Designing a minibinder against a Bacteroidota pyrophosphokinase

The target is 2-amino-4-hydroxy-6-hydroxymethyldihydropteridine pyrophosphokinase from Bacteroidota. All structures and outcomes here are computed predictions, and none comes from an assay.

Target: MIGMYHKVLISLGSNMGNRKENINQAIQSIQLRLGGILAQSPLYQSPSWGYEDNSYFNNILCLSSSMQPLELMEILLQIELIQGRKRKQTEGYLARTIDIDIVLIEGLVIDHPKLKVPHPRMHLRRFVLKPAVDIAPDWIHELKFQSLSELLIQCKDDSKIKQVG

Starting design: DRRERRLDRKAEKIIRALAKRQSLEELEEKYQVYINMYNYFLERIGDEDADPVIFYRSLLDRLFKVIERRRRRQ

Structure prediction before any mutation:
Amino acid sequence: MIGMYHKVLISLGSNMGNRKENINQAIQSIQLRLGGILAQSPLYQSPSWGYEDNSYFNNILCLSSSMQPLELMEILLQIELIQGRKRKQTEGYLARTIDIDIVLIEGLVIDHPKLKVPHPRMHLRRFVLKPAVDIAPDWIHELKFQSLSELLIQCKDDSKIKQVG
Amino acid sequence: DRRERRLDRKAEKIIRALAKRQSLEELEEKYQVYINMYNYFLERIGDEDADPVIFYRSLLDRLFKVIERRRRRQ
């Protein structure tokens, strides 16, 4: 098969610094390194845990790629690393961070020690499902045989997320 | 049977939504995706009566009809 392309859903998240700018910077890096961005979801804010000022901003990208999944994963990890993922300290919070995860690759099931697709917990996370439905409502979860719209309706995560961009 | 009808109704709902939103070219791409998933589950499970295999067969049958109708209108 020549040039087989797959649609890929990518989750972006940031809970440090200028969270919106961190996500925008990651999208620019993905566009530069990979190309093929077909859609971007709105940006959502999840509730903070307790009184911390570290709520997550999240969105979903859809991109088209012919790259091997493990190679794609490695490029996304490089983008994460270069942009500077920093761990939150208990008493000295500093950082700018970005989390980048492969959520789905349309038509593929991958069960590799380094990469599981569909992401094993995506259906439990409203902050993934809601933005994913915004841009790919009819995508069938390859292992659950339900559209993302139906998964969002069934999702037991009742977190009150808010669109912020 | 009852199980097959449930899976077929799931497939029908999905295809109806796709047909409203997708161009002919996009529907043809989805057809190839569903063929790949059908073959994946059939090879892995080895049972044509397994739920995933029935489900993707229903998707393919229904999507084919939508694609054929659109091709005739072009």

The starting design has 74 residues, so higher residue numbers always belong to the target. Its three helices lie mostly against target loops. Helix 1 sets Ile14 on Ile140 and Leu18 and Arg21 on Asp138, while Lys10 hydrogen-bonds to the Phe145 backbone. Helix 2 runs past Glu106, Gly107 and Val109 and reaches Leu143 and Phe145. Helix 3 covers Ile140 and Phe145. Each mutant is made from the running best and compared with it.

1. R21Q lowers predicted affinity. The binder's Arg21, in helix 1, packs against Pro137 and Asp138 and forms a salt bridge with the latter. Glutamine, shorter and neutral, only grazes Asp138, so the lost charge pair and packing probably explain the drop.

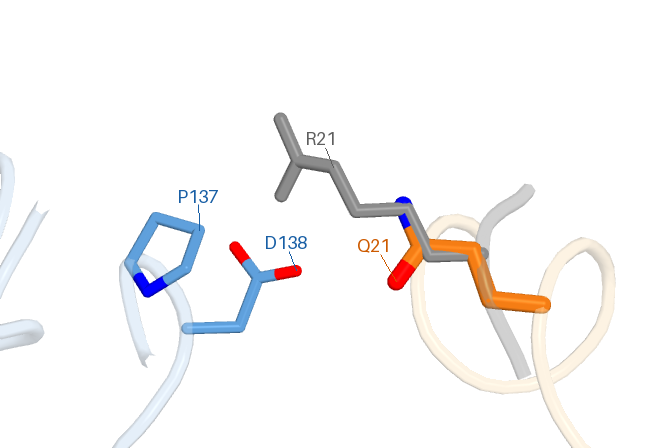
R21Q beside target Pro137 and Asp138, with the old side chain gray, the new one orange and target residues blue. These views use one predicted model apiece and draw its polar contacts as dashes; the text goes by what most predictions agree on, which may be fewer bonds.

2. With F41E, the modelled interface deteriorates. Phe41 in helix 2 rests on the target's Leu143 and Phe145, whereas glutamate reaches only Phe145. A carboxylate is likely a poor partner for these nonpolar side chains.

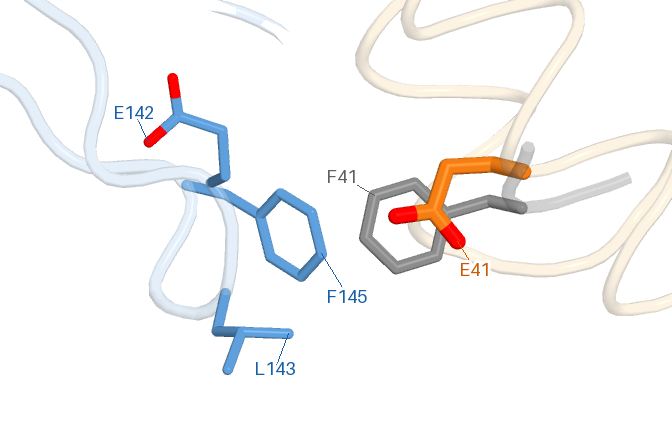
F41E with target Glu142, Leu143 and Phe145.

3. K10D sharply decreases predicted affinity. Lys10 donates a hydrogen bond to the target's Phe145 backbone, but the aspartate mutant has no reliable binding pose. Negative charge may be unwelcome near backbone carbonyls and the target's Glu150.

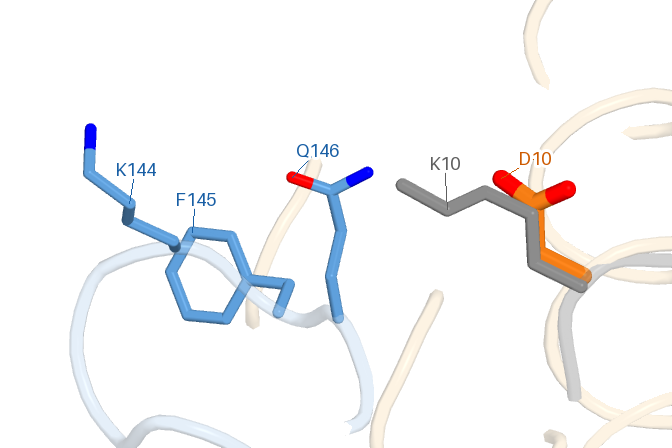
K10D with target Lys144, Phe145 and Gln146.

4. Y56F is inferior by the score. Either ring at this helix 3 position packs on Phe145, but the binder's Phe41 loses Leu143 and its Leu59 loses Ile140. Removing the hydroxyl seems to disturb neighbouring packing, though the contacts do not show how.

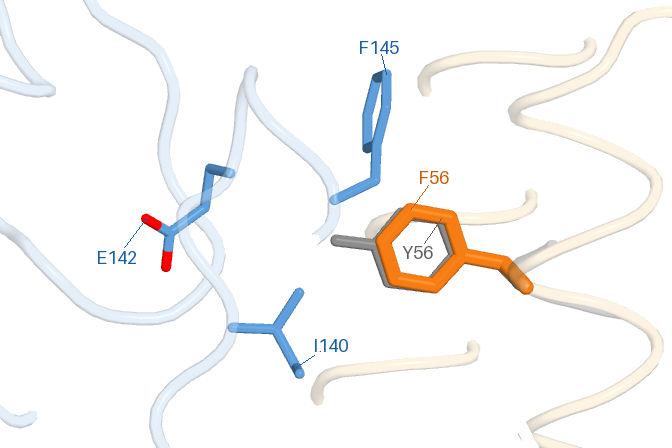
Y56F with target Ile140, Glu142 and Phe145.

5. I14R, R21L, Y40I and F55N together make the modelled interface deteriorate severely. No dependable pose emerges. Charged and polar groups replace two nonpolar partners of Ile140, the Asp138 salt bridge becomes impossible, and the ring on Val109 is removed. Any of these could contribute.

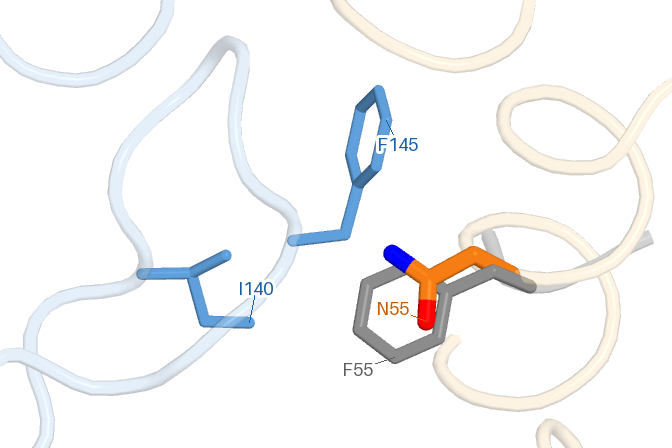
F55N with target Ile140 and Phe145, the mutant laid onto the earlier design's pose.

6. Predicted affinity falls steeply with L18K. Leu18 in helix 1 packs against Asp138, so lysine might seem a natural partner, yet the mutant cannot be placed with confidence. The position may need nonpolar packing more than an opposite charge.

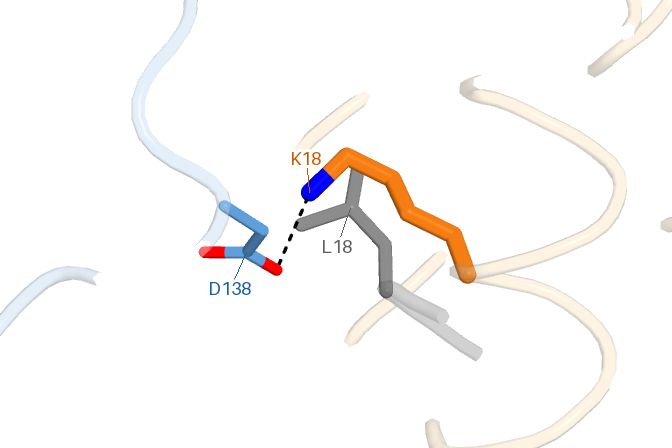
L18K with target Asp138.

7. The combination K10M, L18Y, F55V and L59F is far inferior by the score. Its pose is again uncertain. It removes the side-chain donor to the Phe145 backbone and reshapes the residues touching Asp138, Ile140 and Phe145, so no single cause can be assigned.

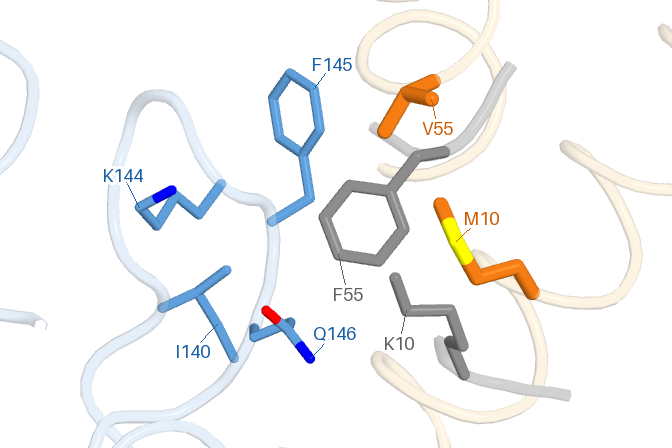
F55V and K10M with target Ile140, Lys144, Phe145 and Gln146.

8. Q22H increases predicted affinity. Gln22, in the binder loop after helix 1, has no lasting target contact, while histidine hydrogen-bonds to Asp138. The new bond apparently outweighs Arg21's loss of packing on that aspartate. This mutant becomes the running best.

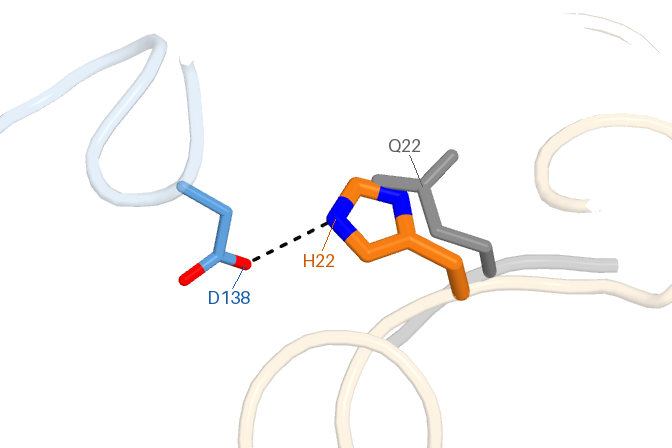
Q22H with target Asp138.

9. The modelled interface deteriorates with F55Y. Tyrosine at this helix 3 position touches Ile140 and Phe145 just as phenylalanine does, so the contacts offer no explanation. Burying a hydroxyl between nonpolar groups may be costly.

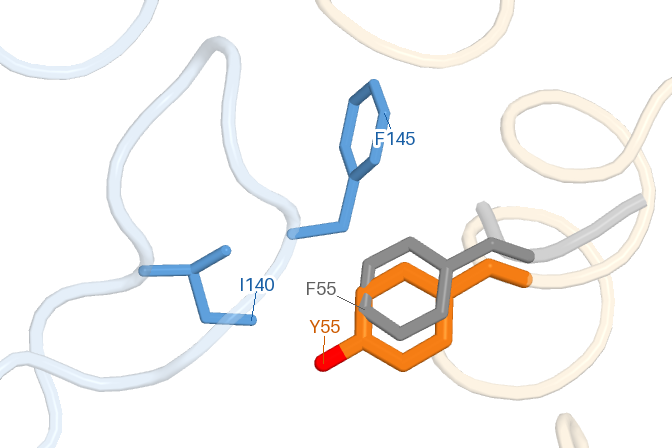
F55Y with target Ile140 and Phe145.

10. I14L is superior by the score. Leucine keeps the helix 1 contact with Ile140 and also reaches Ser147. Moving the branch farther from the backbone plausibly gives a better fit with the same hydrophobic character. I14L joins Q22H in the running best.

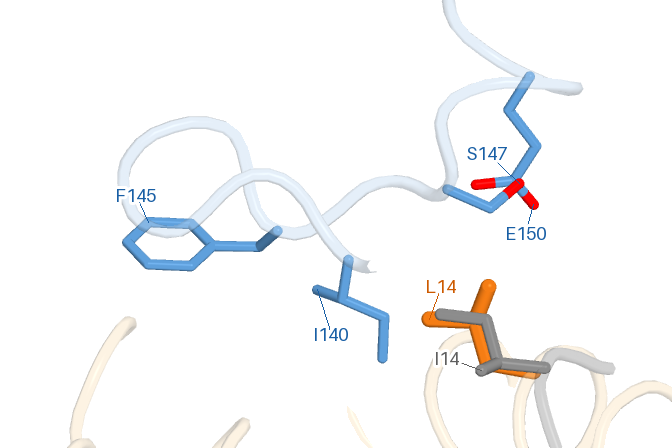
I14L with target Ile140, Phe145, Ser147 and Glu150.

11. K10S, K13R, N36S and L59F greatly decrease predicted affinity. Ser10 hydrogen-bonds to the Phe145 backbone, which Lys10 now only brushes, and Arg13 forms a salt bridge with Glu150. Binder position 36 stays out of contact. Elsewhere, Leu14 gains Gln146 and Tyr56 bonds to the Glu142 backbone. Phe59 still touches Ile140, but Phe55 no longer does. That loss may outweigh the gains, though no mutation is isolated.

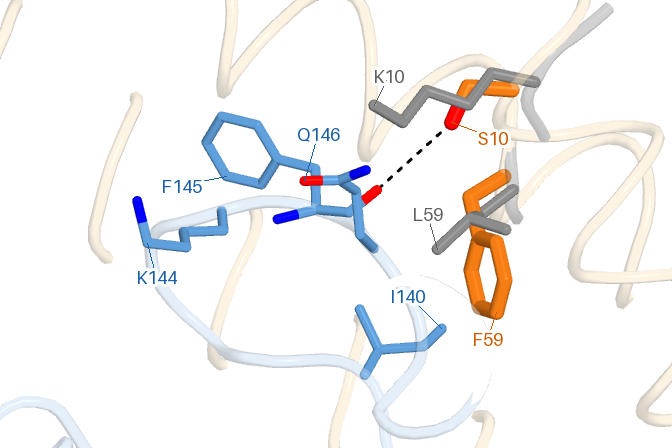
K10S and L59F with target Ile140, Lys144, Phe145 and Gln146.

12. Under R21Q, K30R, Y40Q and F41R, the modelled interface deteriorates badly. The binder shifts, and its position 30 trades a salt bridge with Glu106 for one with Asp138, which Gln21 scarcely reaches. Gln40 leaves Val109, and Arg41 moves from Leu143 and Phe145 to Gly107 and Glu142, pairing with the glutamate. The new salt bridges apparently cannot replace the lost packing.

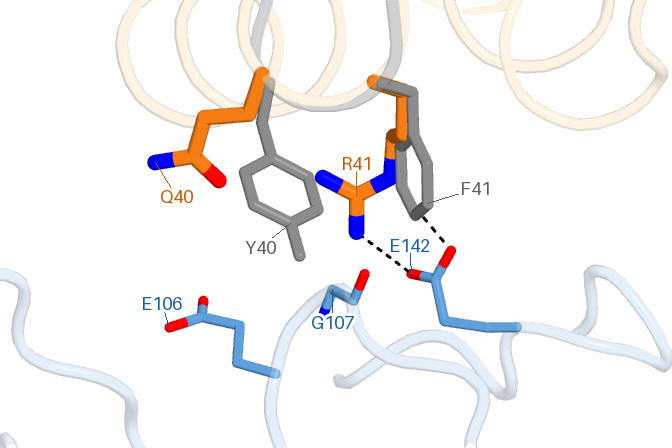
F41R and Y40Q with target Glu106, Gly107 and Glu142, the old binder laid onto the new pose.

13. V33I leaves predicted affinity essentially unchanged. Both side chains pack from helix 2 against Glu106, and the extra carbon finds no new partner. The running best keeps valine.

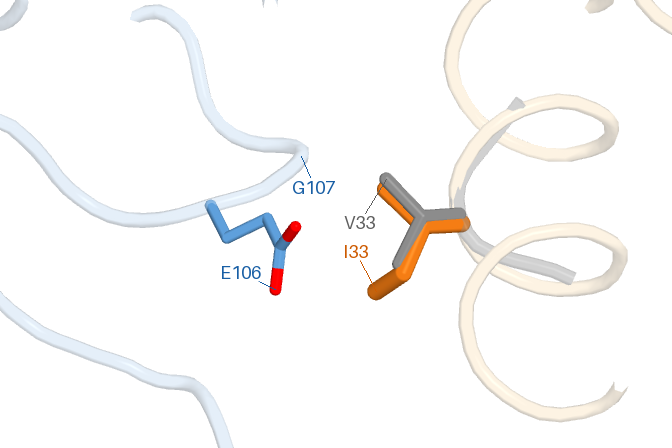
V33I with target Glu106 and Gly107.

14. Y40A is inferior by the score. Tyr40 in helix 2 covers Val109, and alanine is too short to maintain contact. The binder's Tyr56 gains a hydrogen bond to the Glu142 backbone, which seemingly does not compensate.

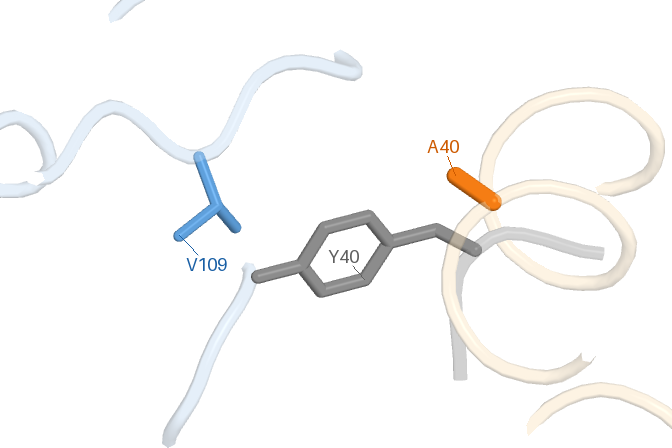
Y40A with target Val109.

15. With L18I, E29Y, M37L and Y56W, the modelled interface improves. Binder position 18 moves its contact from Asp138 to Ile140. Glu29 in helix 2 has no steady partner, but Tyr29 packs on the target's His6, Lys7 and Glu106, hydrogen-bonding to the Lys7 backbone and to Glu106. Leu37 adds Leu108 to Gly107 and Glu142, and Trp56 extends from Phe145 to Ile140 and Glu142. Broader coverage is the likely benefit, but the credit cannot be divided. All four enter the running best.

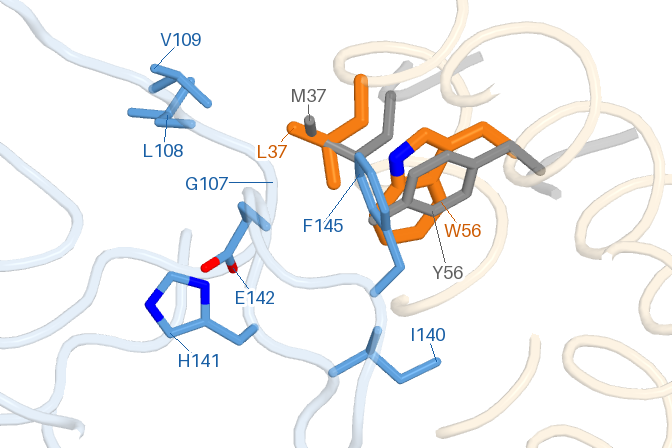
M37L and Y56W with target Gly107, Leu108, Val109, Ile140, His141, Glu142 and Phe145.

16. K10R, H22Y, R57A and R70K are about level with the running best by the score. Where Lys10 now packs on Phe145, arginine bonds to its backbone and pairs with Glu150. Tyr22 lacks histidine's bond to Asp138, and binder positions 57 and 70 stay off the target. Some packing appears elsewhere, but Phe41 and Trp56 lose Phe145 and Leu59 loses Ile140. Gains and losses may cancel, and none of the mutations is kept.

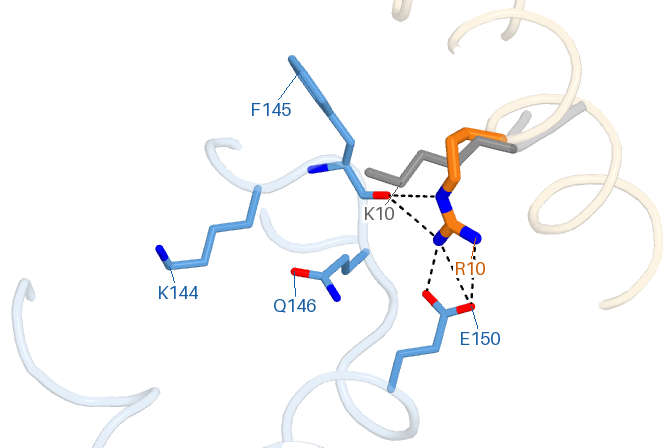
K10R with target Lys144, Phe145, Gln146 and Glu150.

17. Predicted affinity holds roughly steady with K10T. Threonine hardly meets Phe145, and the binder's Leu7 and Asp51 pack on that ring as Phe41 and Trp56 leave it. Lysine thus seems dispensable here, suggesting that K10D suffered from the aspartate it introduced. The running best is unchanged.

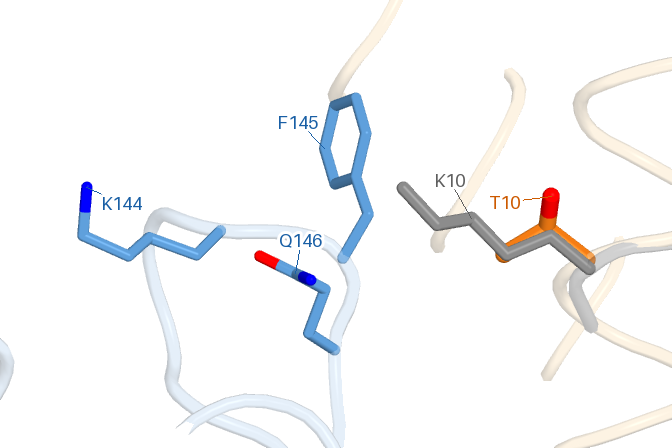
K10T with target Lys144, Phe145 and Gln146.

The best design overall is mutant 15, carrying I14L, L18I, Q22H, E29Y, M37L and Y56W. It is far superior to the start by the score, and its interface is predicted with confidence.

Final design: DRRERRLDRKAEKLIRAIAKRHSLEELEYKYQVYINLYNYFLERIGDEDADPVIFWRSLLDRLFKVIERRRRRQ

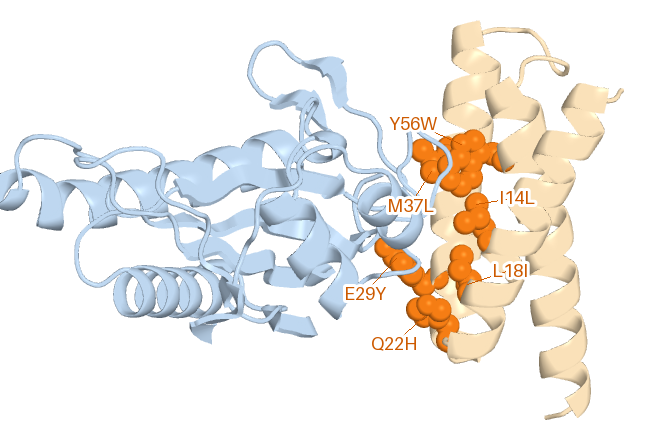
The final complex, with the target pale blue, the binder pale orange and side chains that differ from the start as orange spheres.

The predictions favor a nonpolar centre over the target's Ile140 and Phe145. On the binder, this means leucine at 14, phenylalanine at 41 and 55, and a side chain large enough to reach Val109 at 40. Ile18, Leu37 and Trp56 extend this surface, and Tyr29 reaches the target's His6 and Lys7, although these four are supported only as a group.

At the edges, the predictions favor partners for the target's acidic residues: Arg21 and His22 for Asp138, with Tyr29 and Lys30 meeting Glu106 in the final model. Binder position 10 tolerates lysine or threonine, and position 33 valine or isoleucine.

They disfavor aspartate at 10, lysine at 18, glutamine at 21, alanine at 40 and glutamate at 41, as well as adding a hydroxyl to Phe55 or removing it from the original Tyr56. Above all, they favor keeping the nonpolar packing intact, since mutants that trade it for new salt bridges show no gain in predicted affinity.